Nanobody substitutions against a Ruminococcus DUF4314 protein

An aspartate, the first of two side by side in an acidic loop, marks this site on a DUF4314 domain-containing protein from Ruminococcus. The binder is a nanobody that approaches mainly through CDR3. All structures and binding effects here are computed, not measured.

Target: MRIPSRNEVESYRSRYPAGTRICCDCMSDDPRPVPPGTTGTVMGVDDMCSIMVSWDNGQGLSLVPGVDSFHVISQEESQSEAHDMGMQL

Starting nanobody: QVQLVESGGGSVQAGGSLRLSCAASGSISSFAVMAWFRQAPGKGREGVAVIASGTYYADAVKGRFTISQDNAKNTLYLQMNSLKPEDTAMYYCAAKKYFRSGKGLLDPSYYSYWGQGTQVTVSS

In silico complex, binder last:
Amino acid sequence: MRIPSRNEVESYRSRYPAGTRICCDCMSDDPRPVPPGTTGTVMGVDDMCSIMVSWDNGQGLSLVPGVDSFHVISQEESQSEAHDMGMQL
Amino acid sequence: QVQLVESGGGSVQAGGSLRLSCAASGSISSFAVMAWFRQAPGKGREGVAVIASGTYYADAVKGRFTISQDNAKNTLYLQMNSLKPEDTAMYYCAAKKYFRSGKGLLDPSYYSYWGQGTQVTVSS
Repeated sequence: MRIPSRNEVESYRSRYPAGTRICCDCMSDDPRPVPPGTTGTVMGVDDMCSIMVSWDNGQGLSLVPGVDSFHVISQEESQSEAHDMGMQL
Repeated sequence: QVQLVESGGGSVQAGGSLRLSCAASGSISSFAVMAWFRQAPGKGREGVAVIASGTYYADAVKGRFTISQDNAKNTLYLQMNSLKPEDTAMYYCAAKKYFRSGKGLLDPSYYSYWGQGTQVTVSS
């Protein structure tokens, strides 16, 4: 098993800071994967470079970069997910 | 398509030793986490030992069991010393390809790959 360098870990922490809104597109290598389309909030990046997520469906599985498919939710997507407030200010 | 096959089970008297082996069809170095589980009749599958960046053991086997792997022989081992009748169970090899946090490593629901098991019977 490869252990990431401190520089690799810090690089992921910079790209995925705590509070980042994220969407799972495809997760494998788990008997109960986070379903595609599930959104969540990044809690941090661990020393193995996995992205710790508090998923909106209640799961807590981390994402594995380079293996799982996921994307950071843009501010435009986040407003759309919150169901446009109907007030186009 | 990964296959795991356990061997080395058998019958032994209390106080004896056994070494279990788990052979993989692919390279075991490709797995981030490997583990041994056991299941006694009428009970749930429980974690015994885990090897990842370090080793972890269930309290019931600490000091008696040792998990190790030999990448050159492509084999995971469980050395079981000072065996007790309570250790009687079907023993399973398990693996996870990529490390994830969010589940415990002694939780069987963490693992994606399982062997068929090998029986260990310890008589008093």

Numbering is sequential along each chain, not by an antibody scheme. Substitutions are always in the binder, in CDR3 unless noted. Each mutant is built on and compared with the reference, the best design so far.

1. Y98V/S112K. Binder Tyr98 lies against target Asp29, Val64 and Val67; its backbone and Ser112 both hydrogen-bond to Asp29. Before ordering this mutant, would you expect it to hurt binding? Prediction: Yes, binding suffers. No reliable pose emerges. Valine may cover the target's valines poorly, but either substitution could be responsible.

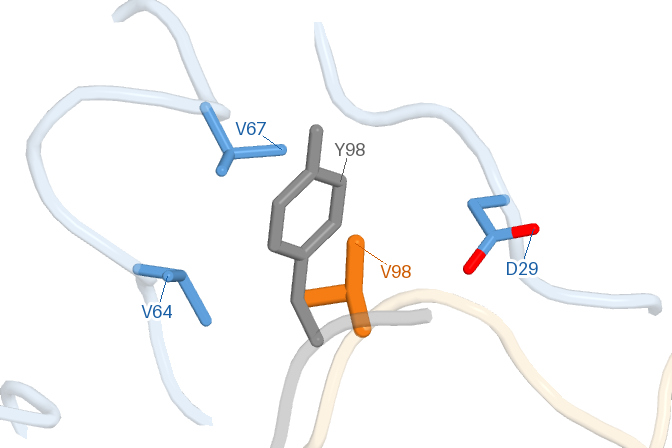
Y98V beside target Asp29, Val64 and Val67, with the old side chain gray, the new one orange and target residues blue. The close-ups each come from a single predicted structure, whose polar contacts are dashed; the discussion ignores those that don't recur across predictions.

2. K96D/S112K. Binder Lys96 contacts target Asp29 and salt-bridges to Asp30, while Ser112 bonds to Asp29. Is predicted binding tighter, looser or the same? Prediction: Much looser. The placement becomes uncertain. An aspartate facing this acidic pair is probably repelled, though S112K may contribute.

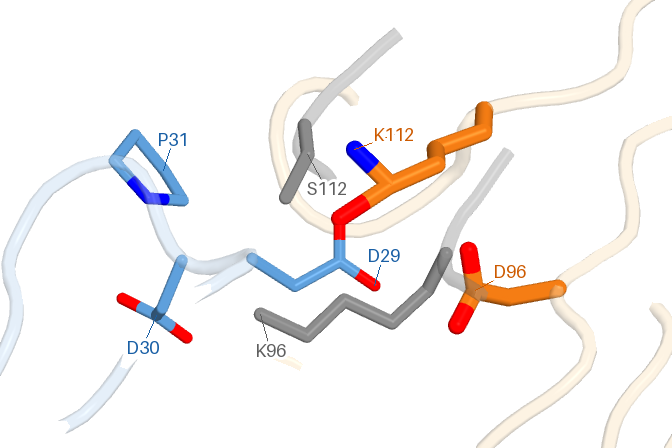
K96D/S112K with target Asp29, Asp30 and Pro31.

3. F99Y/S101N/K103R. Binder Phe99 rests on target Met48, Ser101's backbone bonds to Ser62, and Lys103 meets Asp30 and Leu61. Would modelled binding suffer? Prediction: No, it holds about steady. Tyr99 and Asn101 both add contacts with target Asp46 and Ser50, Asn101 reaches Met52, and Arg103 keeps lysine's partners. The extra contacts bring no evident gain.

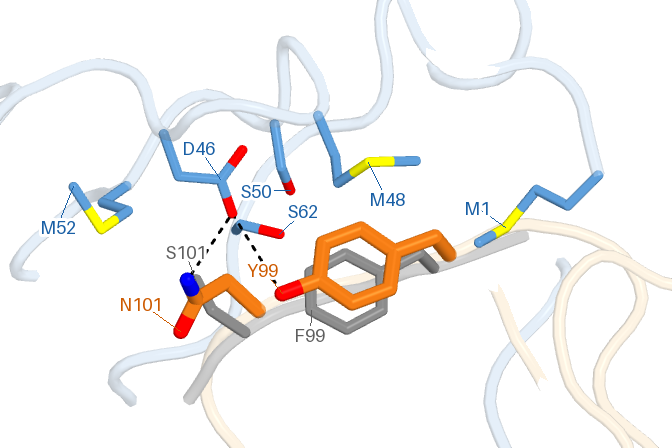
S101N/F99Y with target Met1, Asp46, Met48, Ser50, Met52 and Ser62.

4. Y98L/S101N. Binder Tyr98 spans target Asp29, Val64 and Val67, and Ser101 pairs with Ser62. What is your verdict on predicted binding? Prediction: Strongly unfavourable. The complex cannot be placed with confidence. Since mutant 3 tolerates Asn101, losing the aromatic ring is the likelier cause.

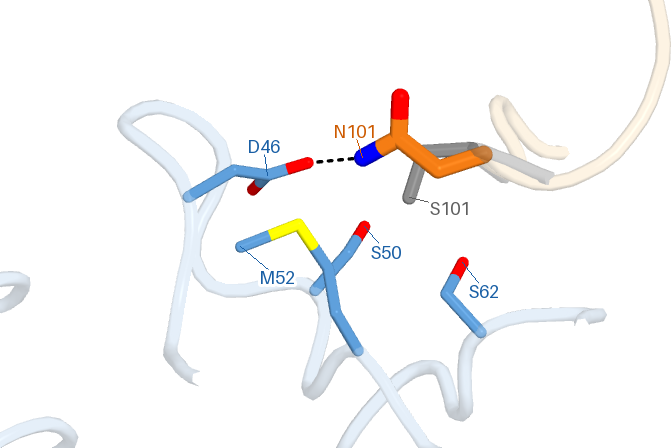
S101N with target Asp46, Ser50, Met52 and Ser62.

5. G102A/Y113K. Binder Gly102 grazes target Gly60, and Tyr113 grazes Asp29. Is the expected effect on affinity enhancing, neutral or detrimental? Prediction: Detrimental. Neither new residue makes a lasting contact. Binder Arg100 gains contacts with target Asp30 and Ser62, but Lys96, Lys97 and Tyr98 each lose one with Asp29, suggesting that CDR3 shifts.

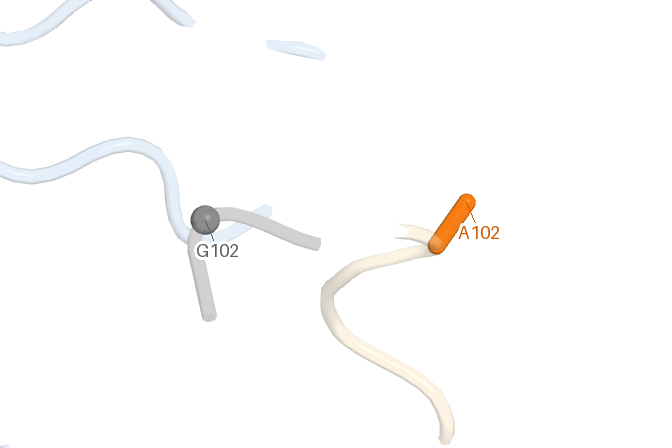
G102A, with the old binder laid onto the new pose and no target residue near enough to draw.

6. F99A/S101K. Binder Phe99 covers target Met48, and Ser101 holds Ser62 through its backbone. Is this mutant predicted to bind worse? Prediction: Yes, worse. Lys101 gains a salt bridge to target Asp46, but Ala99 leaves Met48, and binder Ala32 loses target Met1. The lost hydrophobic contact may outweigh the new charge pair.

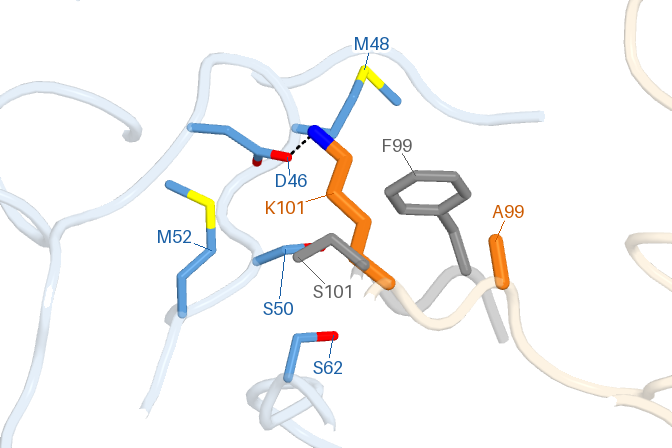
S101K/F99A with target Asp46, Met48, Ser50, Met52 and Ser62.

7. K97R/G102Y. Binder Lys97's backbone bonds to target Asp29, and Gly102 skims Gly60. Would you expect this pair to harm binding? Prediction: Yes, binding weakens. No dependable pose is found. As in mutant 5, replacing glycine may crowd or strain the loop, although neither mutant isolates it.

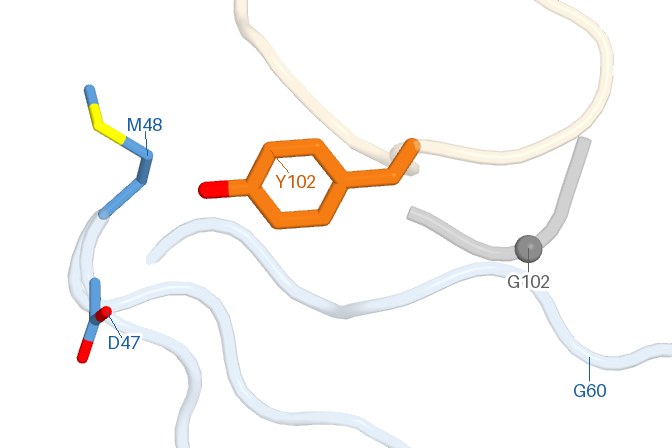
G102Y laid onto the earlier design's pose, with target Asp47, Met48 and Gly60.

8. S53V/Y98I. Binder Ser53, in CDR2, brushes target Met1, while Tyr98 meets Asp29, Val64 and Val67. Tighter, looser or the same in the model? Prediction: Looser. Val53 settles against Met1 and Ile98 keeps tyrosine's partners, while Lys96 loosens its contact with Asp29. These changes do not clearly explain the decline.

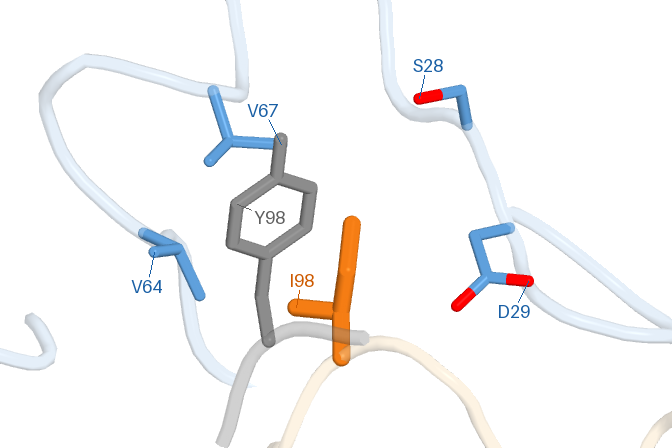
Y98I with target Ser28, Asp29, Val64 and Val67.

9. F99L/R100V. Binder Phe99 touches target Met48. Arg100 lies along target Met27 and Val64, bonds to the Ser28 and Ser62 backbones, and salt-bridges to Asp68. Would predicted binding suffer? Prediction: Yes, badly. The pose is unresolved. Valine lacks arginine's reach, charge and hydrogen-bond donors, probably the larger of the two losses.

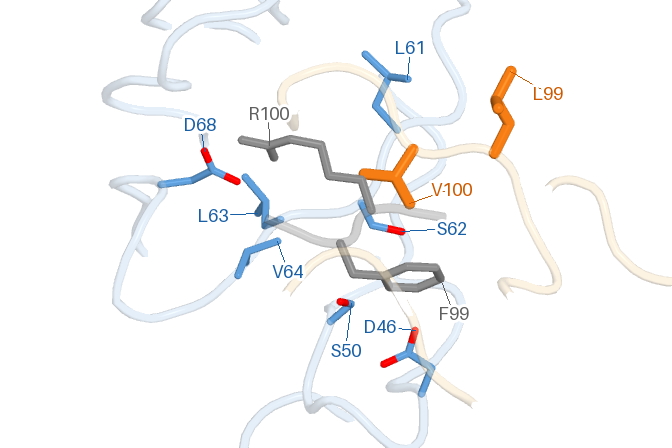
R100V/F99L with target Asp46, Ser50, Leu61, Ser62, Leu63, Val64 and Asp68.

10. A52V/S112Y. Binder Ala52, in CDR2, just reaches target Met1, and Ser112 bonds to Asp29. How would you judge modelled binding? Prediction: Neutral; binding is about flat. Val52 leans on Met1 and Tyr112 on target Asp30 and Pro31. This may offset the lost hydrogen bond and Lys96's reduced contact with Asp29.

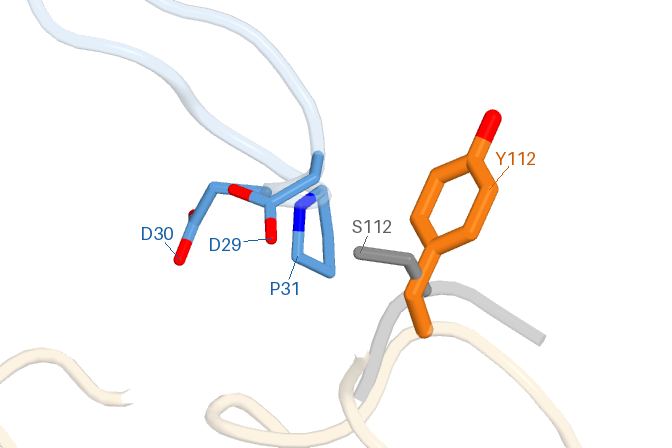
S112Y with target Asp29, Asp30 and Pro31.

11. Y98M/R100L/Y110W. Binder Tyr98 meets target Asp29, Val64 and Val67, Arg100 pairs with Asp68, and Tyr110 skims Asp30 and Pro31. Enhancing, neutral or detrimental for predicted affinity? Prediction: Severely detrimental. No trustworthy arrangement appears. Leucine cannot supply arginine's polar bonds, but the three substitutions cannot be separated.

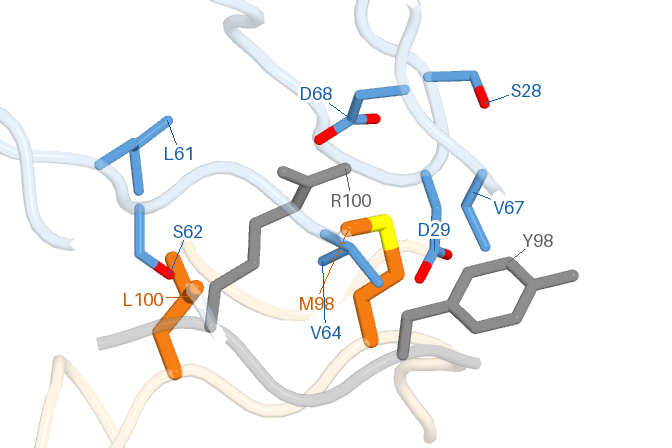
R100L/Y98M laid onto the earlier design's pose, with target Ser28, Asp29, Leu61, Ser62, Val64, Val67 and Asp68.

12. F99Y/S101N/S112V. Binder Phe99, Ser101 and Ser112 contact target Met48, Ser62 and Asp29, respectively. Is this mutant expected to bind worse? Prediction: No, better, and it becomes the reference. Tyr99 and Asn101 again bond to target Asp46, Val112 sits against Asp29 and Asp30, and Lys96 gains a salt bridge to Asp29. Comparison with mutant 3 suggests Val112 helps, though position 103 also differs.

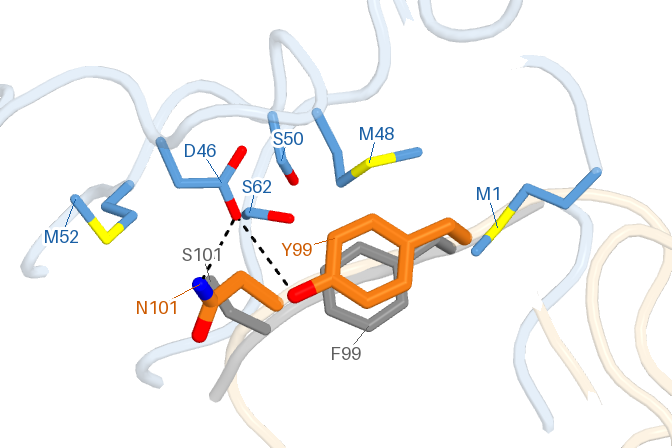
S101N/F99Y with target Met1, Asp46, Met48, Ser50, Met52 and Ser62.

13. K103R/S109L. Binder Lys103 salt-bridges to target Asp30 and touches Leu61; Ser109 brushes Asp30 and Pro31. Before ordering, should you expect binding to suffer? Prediction: No, it improves, and both substitutions carry forward. Arg103 keeps lysine's partners and bonds to the backbone of target Arg32, while Leu109 rests against that residue. Together they probably extend the hold on this loop.

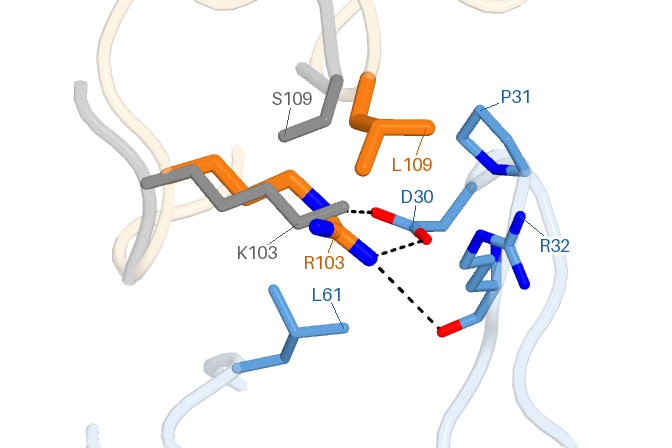
K103R/S109L with target Asp30, Pro31, Arg32 and Leu61.

14. V33A/N101S. Binder Val33, in CDR1, makes no lasting target contact; Asn101 meets target Asp46, Ser50, Met52 and Ser62. Is modelled binding tighter, looser or the same? Prediction: Tighter, giving a new reference. Ser101 keeps only the Ser62 bonds, and Ala33 stays off the interface. Binder Ser29 now pairs with target Met1 through their backbones as binder Ala32 lets go. CDR1 may have resettled, but the cause is unclear.

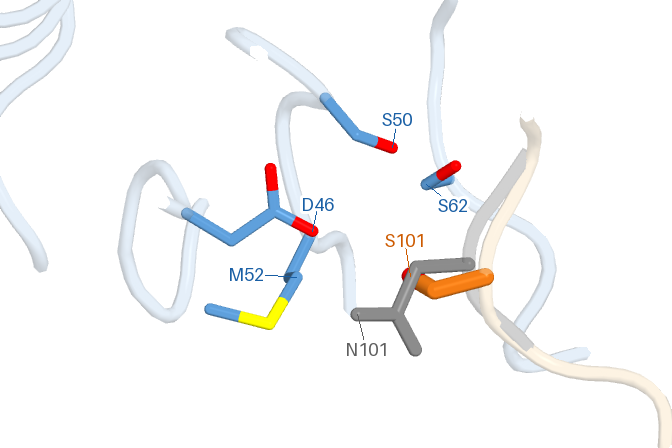
N101S with target Asp46, Ser50, Met52 and Ser62.

15. R100F/Y111L. Binder Arg100 contacts target Met27, Ser28, Leu61, Ser62, Val64 and Asp68, while Tyr111 grazes Pro31. Would predicted binding suffer? Prediction: Yes, greatly. The model settles on no convincing pose. As in mutants 9 and 11, a nonpolar replacement probably leaves Asp68 and the backbone oxygens unpartnered.

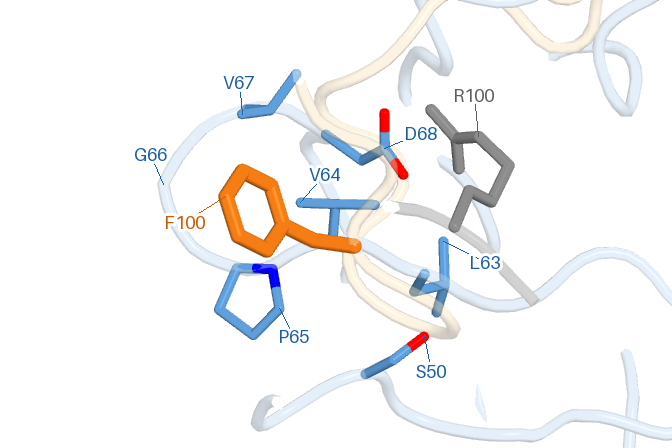
R100F laid onto the earlier design's pose, with target Ser50, Leu63, Val64, Pro65, Gly66, Val67 and Asp68.

16. R103F/L109E. Binder Arg103 engages target Asp30, Arg32 and Leu61, and Leu109 covers Pro31 and Arg32. What verdict do you expect for binding? Prediction: Very unfavourable. Glu109 salt-bridges to Arg32, but Phe103 keeps only Leu61, and Ser101 loses its backbone pairing with target Ser62. Removing positive charge and adding negative charge near Asp30 probably costs more than the bridge returns.

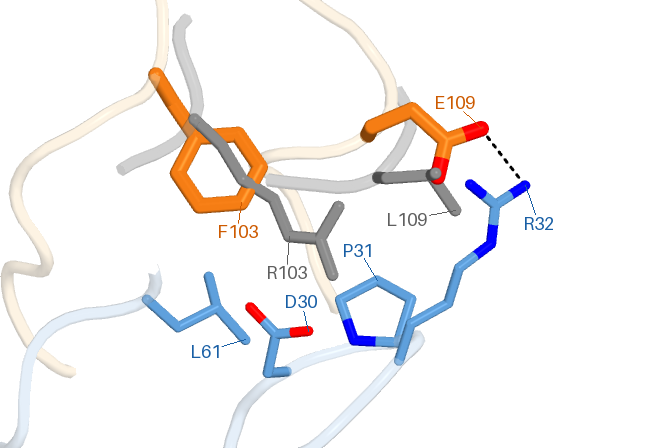
R103F/L109E with target Asp30, Pro31, Arg32 and Leu61.

17. S29D/Y99I. Binder Ser29, in CDR1, pairs with target Met1's backbone; Tyr99 bonds to Asp46 and touches Met48 and Ser50. Is the computed effect enhancing, neutral or detrimental? Prediction: Strongly detrimental. The new aspartate makes no stable contact, and Ile99 touches Met1 and Met48 but cannot hydrogen-bond to Asp46. Binder Lys96 gains a salt bridge to target Asp30, while Arg103 releases Arg32. The lost hydrogen bonds may explain the fall.

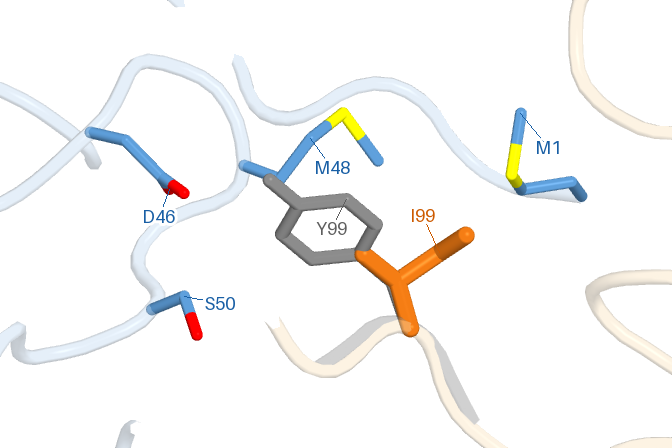
Y99I with target Met1, Asp46, Met48 and Ser50.

The best design is mutant 14, carrying V33A/F99Y/K103R/S109L/S112V relative to the start. Its interface is modelled with confidence, and its predicted binding is far better than the starting nanobody's.

Final nanobody: QVQLVESGGGSVQAGGSLRLSCAASGSISSFAAMAWFRQAPGKGREGVAVIASGTYYADAVKGRFTISQDNAKNTLYLQMNSLKPEDTAMYYCAAKKYYRSGRGLLDPLYYVYWGQGTQVTVSS

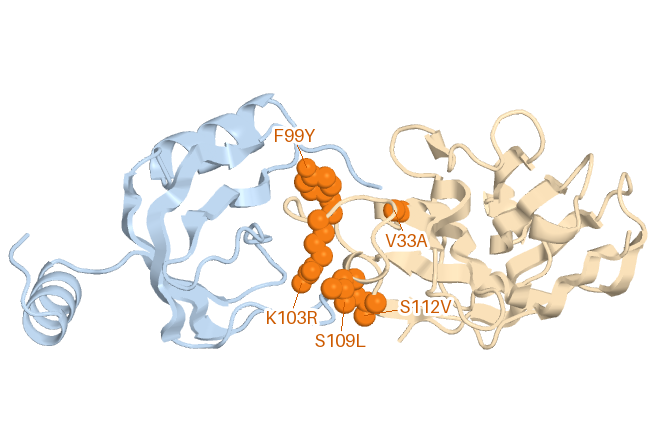
The final complex, with the target pale blue, the binder pale orange and side chains that differ from the start as orange spheres.

For this target, the predictions favor a CDR3 that meets acidic residues with positive charges: Lys96 at target Asp29, Arg100 at Asp68 and Arg103 at Asp30. They favor aromatic rings between these, with binder Tyr98 against target Asp29 and Val67, and Tyr99 covering Met48 while bonding to Asp46. Small residues suit the next stretch, where binder Ser101 pairs with target Ser62 through its backbone and Gly102 is best retained. Hydrophobic Leu109 and Val112 suit the target's loop from Asp29 to Arg32, and binder Ser29 adds a backbone bond to Met1.

Because substitutions always come in combination, individual roles remain inferences. With that caution, the predictions argue against acidic residues near the target's aspartate pair, nonpolar replacements for Arg100 or Arg103, aliphatic residues at 98 or 99, and assuming that an added contact means tighter binding.